Editing a nanobody against a cupin protein

The target is a cupin domain-containing protein from Phenylobacterium sp., possibly just one domain of it.

Target sequence: MPAELTGDIDPTTAWPDNRFAPTANGTSCFVIEVPPDAPYTPPFMHSTETLDYLVVLRGEIYCVLEDGEVLLKTGDICVQRGARHAWSNRTSAPCLLFAVMIDGVSG

Starting nanobody: QVQLVESGGGSVQAGGSLRLSCAASGSVYRLNTMAWFRQAPGKGREGVAVIGFNTYYADAVKGRFTISQDNAKNTLYLQMNSLKPEDTAMYYCAATRTLLIPNGEVTEGRFSYWGQGTQVTVSS

The predicted pose of the binder on its target:
Amino acid sequence: MPAELTGDIDPTTAWPDNRFAPTANGTSCFVIEVPPDAPYTPPFMHSTETLDYLVVLRGEIYCVLEDGEVLLKTGDICVQRGARHAWSNRTSAPCLLFAVMIDGVSG
Amino acid sequence: QVQLVESGGGSVQAGGSLRLSCAASGSVYRLNTMAWFRQAPGKGREGVAVIGFNTYYADAVKGRFTISQDNAKNTLYLQMNSLKPEDTAMYYCAATRTLLIPNGEVTEGRFSYWGQGTQVTVSS
Repeated sequence: MPAELTGDIDPTTAWPDNRFAPTANGTSCFVIEVPPDAPYTPPFMHSTETLDYLVVLRGEIYCVLEDGEVLLKTGDICVQRGARHAWSNRTSAPCLLFAVMIDGVSG
Repeated sequence: QVQLVESGGGSVQAGGSLRLSCAASGSVYRLNTMAWFRQAPGKGREGVAVIGFNTYYADAVKGRFTISQDNAKNTLYLQMNSLKPEDTAMYYCAATRTLLIPNGEVTEGRFSYWGQGTQVTVSS
């Protein structure tokens, strides 16, 4: 379903039901800051019903999947299609990601 | 612009409860991380609870404090139970548009918008 283009709606006047997920049939974009992993903290596996485009703006980060993991370096793009994943920053500096999330349906 | 206004502070005996509120107004969409901080006299501001992608609580308040929100009212809450004299501080609501994933202590420098604070005093 194409995005609804309604120039009269100002989304800045209310909180969404989920702070980072888009509204139904909508999109959202924001910066994610992932600090270095805390000692002995297991990865926080999660999923969303969204198509996500992410780019590493600074640093590097592991995307931990149920069956493996992928290292993303500055400039790398990751596309998430609702898979369970976790972010693991194994460096000593924060990692920044730009994310676009597009409301999706499990098919 | 974003305005954050805290309320619900006051004096209470040890063991008591208070609920703090933070009303957000203005350009509140995509305030992706919100938090409560506190500052005791002569100390720096310390993170108490953070809500966004996941919820974080400082060790000193785990099990006693609960952060929550009411999206329809653009209001952040801090339910404080089993209060102790060491919880005495000025409590601040804070927000940022960056989605923070807290893996430990979250510092005040990560937040762009701040309220003026509400005083909580817990007596023995």

Residues are numbered sequentially along each chain, without an antibody numbering scheme. All structures and outcomes here are computed, with the predicted interface scored and nothing measured.

The starting nanobody lays CDR3 along the target's Val31 to Glu33 strand, pairing backbone to backbone. CDR1 and nearby framework residues gather around target Trp15 and Arg19, while Phe53 in CDR2 meets an aromatic patch. Each round edits the best nanobody so far, called the working design.

1. Problem: Binder Ser27, in CDR1, has no steady target contact. What does S27L do?

Solution: The variant is inferior by the score and has no reliable pose, so contacts cannot explain the loss. Ser27 stays.

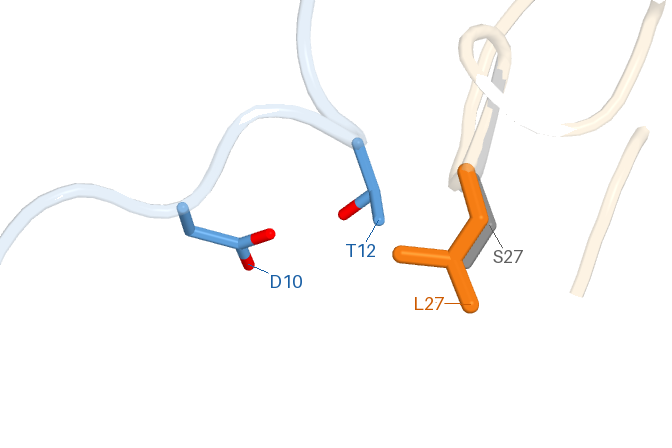
S27L overlaid on the earlier pose near Asp10 and Thr12, with the old side chain gray, the new one orange and target residues blue. Here and below, any dashes link polar atoms that lie close in one sampled model; a bond that most other predictions lack is treated as absent in the text.

2. Problem: Binder Asn103, in CDR3, rests against target Pro35. How does N103Q fare?

Solution: This is a predicted loss. The amide reaches one carbon farther, but the complex cannot be modelled with confidence, and the edit is dropped.

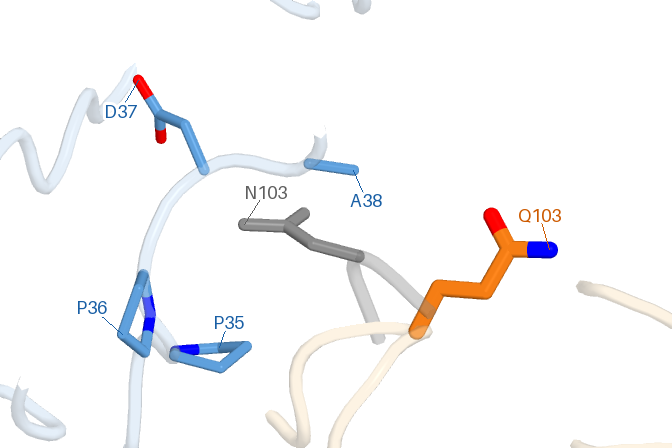
N103Q overlaid on the earlier pose, beside target Pro35 to Ala38.

3. Problem: Binder Tyr29, in CDR1, leans on target Pro11. What follows from Y29H?

Solution: The score finds it inferior, and its placement is uncertain. The smaller ring may cover the proline less well. Tyr29 remains.

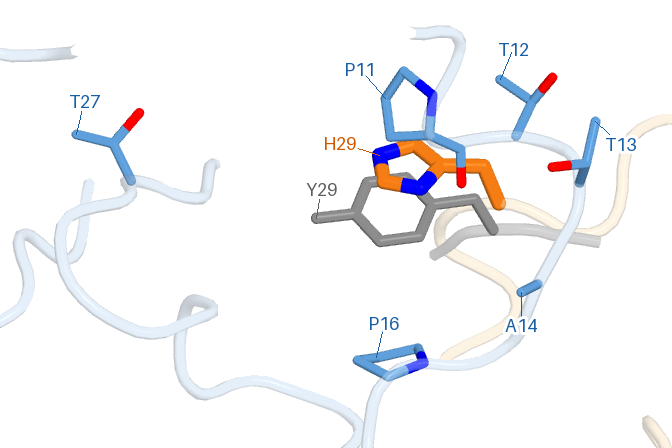
Y29H overlaid on the earlier pose, near target Pro11 and Thr12.

4. Problem: Binder Glu105, in CDR3, makes no lasting target contact. What about E105Y?

Solution: A loss is predicted, with no dependable pose to show why. The working design is still the starting one.

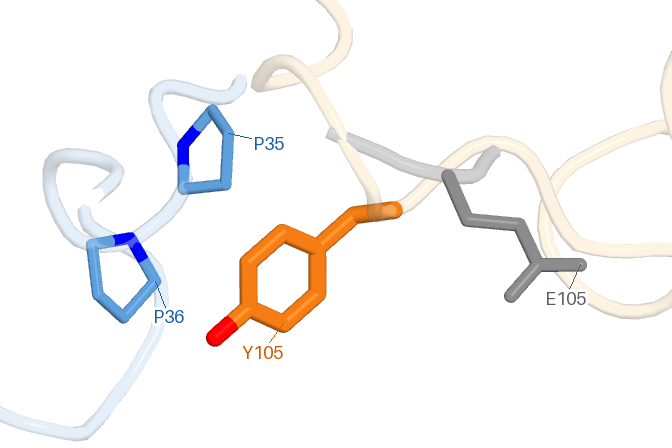
E105Y overlaid on the earlier pose, near target Pro35 and Pro36.

5. Problem: In CDR1, Tyr29 touches target Pro11, and Asn32 grazes target Arg19 and Phe30. How does Y29H/N32K compare?

Solution: The pair is superior by the score and is carried forward. His29 has no steady contact, while Lys32 lies against Arg19 and Phe30 and hydrogen-bonds to the Arg19 backbone. Since Y29H alone was a loss, lysine's reach probably drives the gain, though N32K is untested alone.

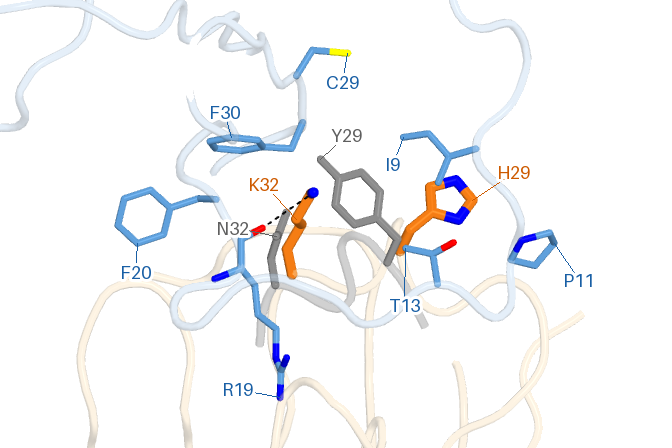
Y29H/N32K with target Pro11, Arg19 and Phe30.

6. Problem: Binder Phe53 contacts target Phe20, Phe44 and His46. Leu99, in CDR3, pairs with the target strand and touches Phe20, Phe30 and Ile32. What does F53S/L99F do?

Solution: It brings a large predicted loss and no trustworthy pose. Serine may leave the aromatic patch bare, or phenylalanine may crowd its site. Neither is kept.

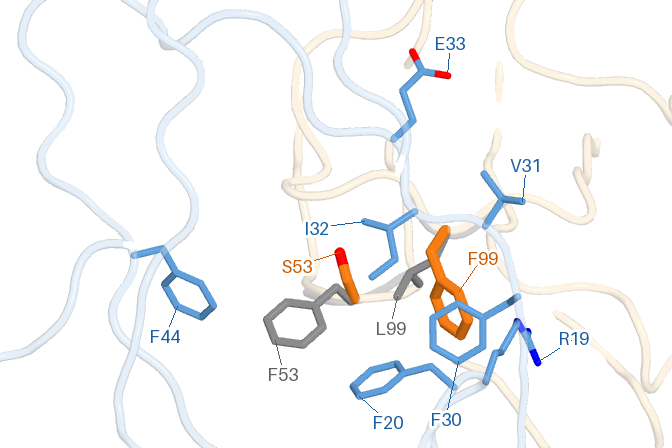
F53S/L99F overlaid on the earlier pose, with target Phe20, Phe30 and Phe44.

7. Problem: Binder Asn103 now touches target Pro35 and hydrogen-bonds to its backbone, while Glu105 has no steady partner. What comes of N103Q/E105Y?

Solution: The result is far superior by the score and becomes the working design. Gln103 hydrogen-bonds to target Asp37 and the Trp87 backbone, and its own backbone bonds to Ala38 and Thr41. Tyr105 covers Pro35, Pro36 and Ala38 and bonds to the Pro36 backbone. Each edit alone was a loss on the starting design, so they may cooperate or depend on the CDR1 changes.

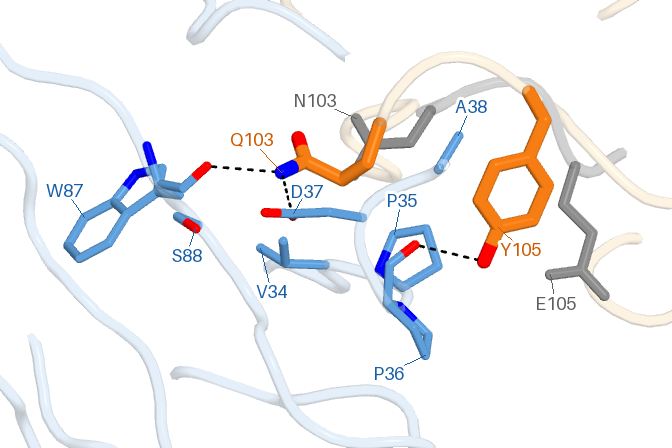
N103Q/E105Y with target Pro35 to Ala38 and Trp87.

8. Problem: Binder Arg110, in CDR3, forms a salt bridge with target Glu33. How does R110S fare?

Solution: It gives a predicted gain and is kept. Ser110 hydrogen-bonds to Glu33. A short side chain may satisfy the carboxylate without the cost of immobilizing an arginine.

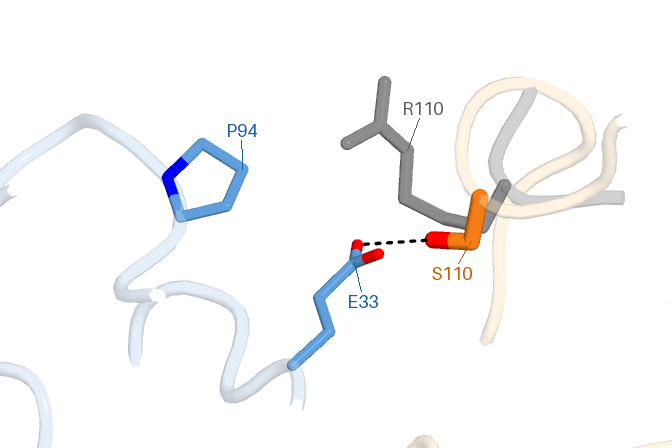
R110S with target Glu33 and Pro94.

9. Problem: Binder Leu99 sits against target Phe20, Phe30 and Ile32, its backbone bonded to Val31 and Glu33. What does L99H do?

Solution: The variant is far inferior by the score and is discarded. His99 keeps those contacts, but binder Lys32 and Asn74 lose hydrogen bonds to the target backbone. A polar ring probably suits this oily site poorly.

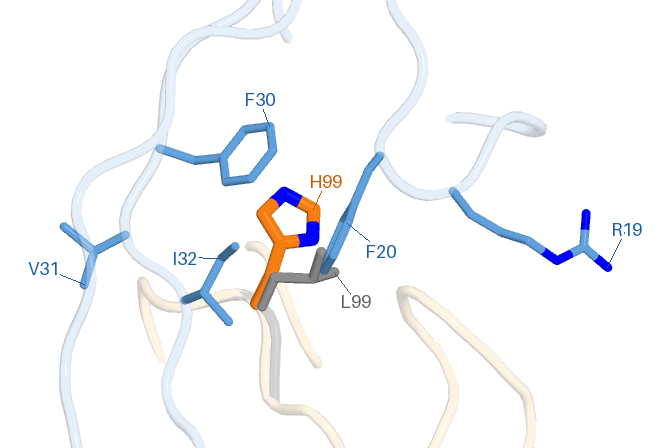
L99H with target Phe20, Phe30 and Ile32.

10. Problem: In CDR3, Ile101 touches target Ile32 and Val34 and pairs with Glu33. Gln103 bonds to target Asp37, Ala38 and Trp87. What about I101L/Q103K?

Solution: The score is essentially unchanged, and the working design stands. Leu101 keeps the pairing but shifts its packing to Trp87. Lys103 forms a salt bridge with Asp37 and loses the Ala38 bond, so gains and losses may cancel.

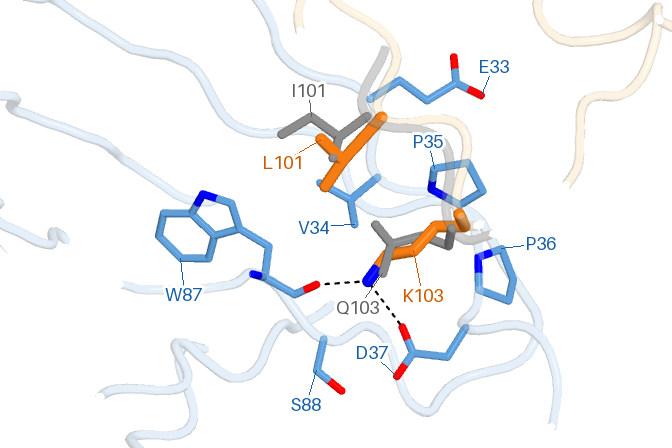
I101L/Q103K with target Glu33, Val34, Asp37 and Trp87.

11. Problem: Binder His29 brushes target Pro11 and Thr12. Tyr105 covers target Pro36 and Ala38 and bonds to the Pro36 backbone. How does H29K/Y105L compare?

Solution: A predicted loss rules the pair out. Lys29 only skims target Asp8 and Pro16, while Leu105 makes faint contact and no hydrogen bond. Losing tyrosine's ring and hydroxyl is a plausible cause, though not an isolated one.

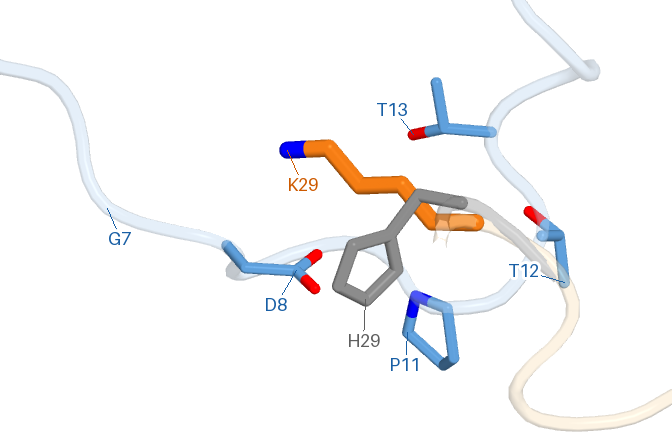
H29K with target Asp8, Pro11 and Thr12.

12. Problem: Binder Val106, in CDR3, has no steady target contact. What does V106I do?

Solution: It is superior by the score and joins the working design. Ile106 has no steady contact either. Binder Thr98 gains a hydrogen bond to target Glu33, and Leu99 loses touch with Ile32. The loop may settle differently, but the contacts give no clear explanation.

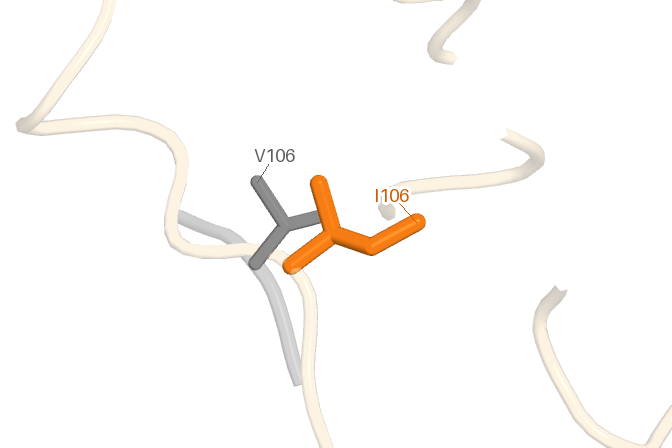
V106I, with no target residue near enough to be drawn.

13. Problem: Binder Leu99 pairs with the target strand and rests on Phe20 and Phe30. What follows from L99T?

Solution: The predicted loss is large, and the pose uncertain. Threonine, like histidine, adds polarity, and it may be too short to reach the rings. Leu99 stays.

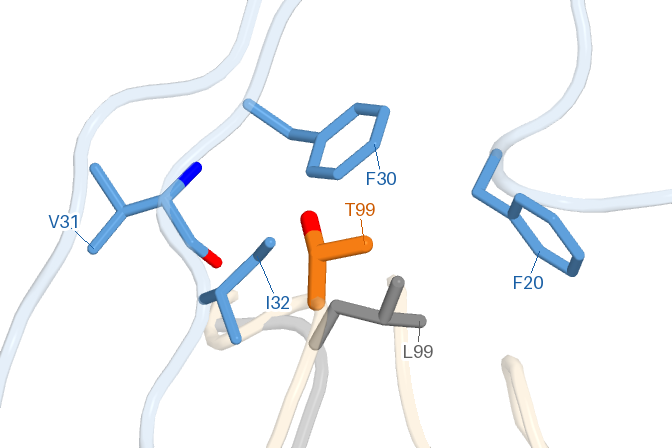
L99T overlaid on the earlier pose, with target Phe20 and Phe30.

14. Problem: Binder Val28, in CDR1, touches target Trp15 and bonds to it through the backbone. Tyr105 engages target Pro35, Pro36 and Ala38. What about V28R/Y105Q?

Solution: Far inferior by the score, the pair is rejected. No reliable pose emerges. Both edits put flexible polar groups against nonpolar surfaces, so either could be responsible.

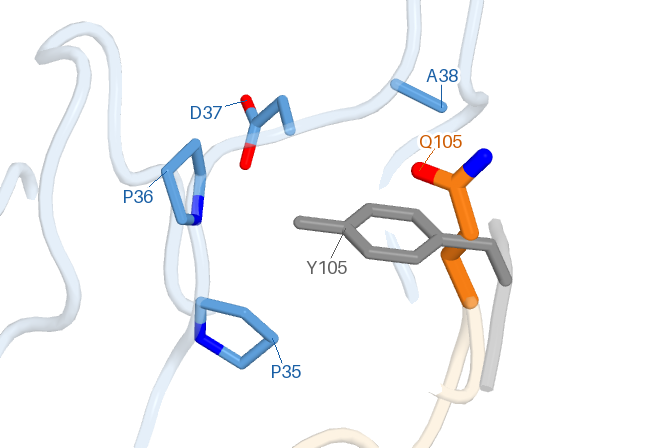
Y105Q overlaid on the earlier pose, beside target Pro35 to Ala38.

15. Problem: Leu31, in CDR1, bonds through its backbone to target Arg19. Leu100, in CDR3, lies against target Glu33 and Pro35. How does L31I/L100M fare?

Solution: A large loss is predicted, without a dependable pose, and both leucines stay. The edits preserve hydrophobicity, so shape may matter at one or both sites.

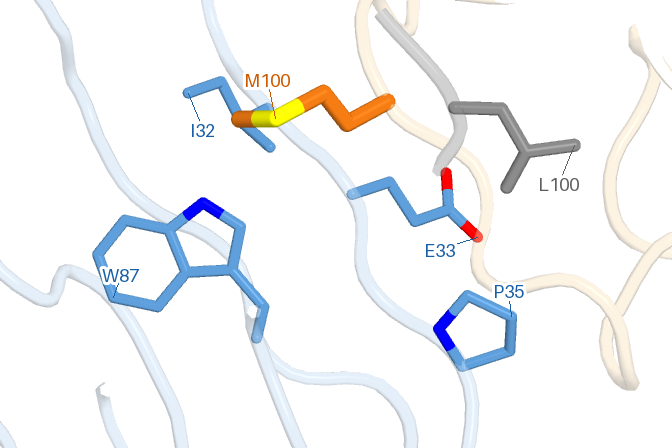
L100M overlaid on the earlier pose, with target Glu33, Pro35 and Trp87.

16. Problem: Binder Leu31 still offers only its backbone bond to target Arg19. What does L31W do?

Solution: It comes out about level by the score and is not adopted. Trp31 rests against target Trp15 but gives up the Arg19 bond, apparently an even trade.

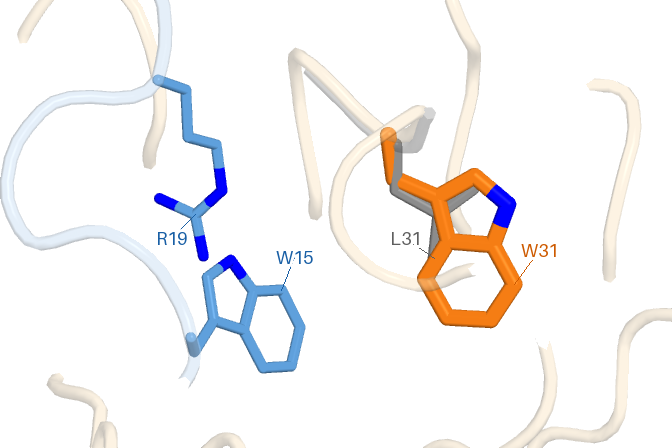
L31W with target Trp15 and Arg19.

17. Problem: In CDR1, His29 grazes target Asp10, Thr12 and Ala14, and Met34 touches target Trp15. What comes of H29S/M34K?

Solution: The pair suffers a large predicted loss and is dropped. Ser29 touches Thr12 and Lys34 still meets Trp15, but binder Val28, Leu31 and Lys32 lose their hydrogen bonds to the target. A charge at the usually buried position 34 may unsettle CDR1, though Ser29 could contribute.

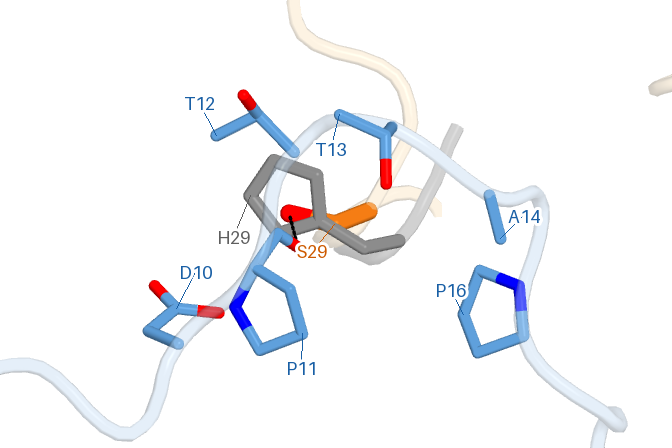
H29S with target Asp10, Thr12 and Ala14.

18. Problem: Binder Val28 packs against and bonds to target Trp15, while Tyr105 engages target Pro35, Pro36 and Ala38. How does V28L/Y105L compare?

Solution: The score rates it inferior, so the working design holds. Leu28 touches Trp15 and Pro16 but lacks the backbone bond. Leu105 again makes only faint contact, which suggests that tyrosine fits better, although both edits may matter.

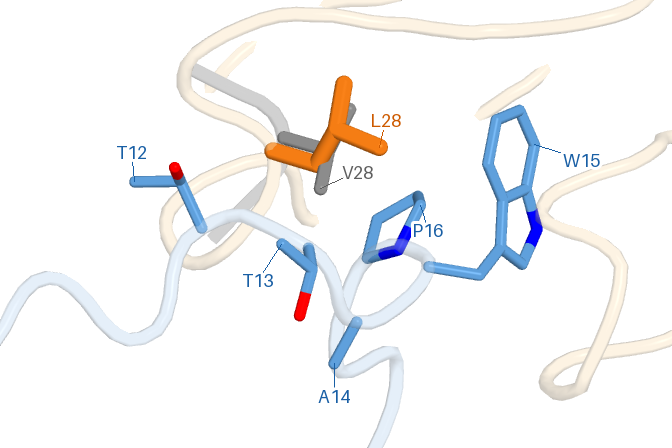
V28L with target Trp15 and Pro16.

The best design overall comes from round 12 and carries Y29H/N32K/N103Q/E105Y/V106I/R110S. It is far superior to the start by the score, with a confidently predicted interface.

Final nanobody: QVQLVESGGGSVQAGGSLRLSCAASGSVHRLKTMAWFRQAPGKGREGVAVIGFNTYYADAVKGRFTISQDNAKNTLYLQMNSLKPEDTAMYYCAATRTLLIPQGYITEGSFSYWGQGTQVTVSS

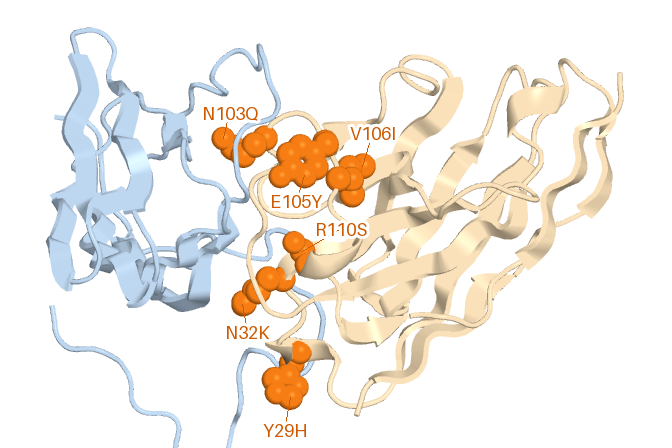
The final complex, with the target pale blue, the binder pale orange and the changed side chains as orange spheres.

The predictions favor a CDR3 that pairs with the target's Val31 to Glu33 strand through binder positions 99 and 101, with leucine at 99 against Phe20 and Phe30. At the target's Pro35 to Ala38 loop, they favor a long hydrogen-bonding side chain at binder 103 together with tyrosine at 105. Serine at 110 suffices for target Glu33, and isoleucine at 106 seems to help indirectly.

Elsewhere, the favored binder surrounds target Trp15 with nonpolar Ala24, Val28 and Met34, reaches the Arg19 backbone with Lys32, and keeps Phe53 on the aromatic patch. The clearest thing to avoid is a polar side chain at 99. Paired edits also caution against charges at 28 or 34, shrinking 53, and removing the ring at 105.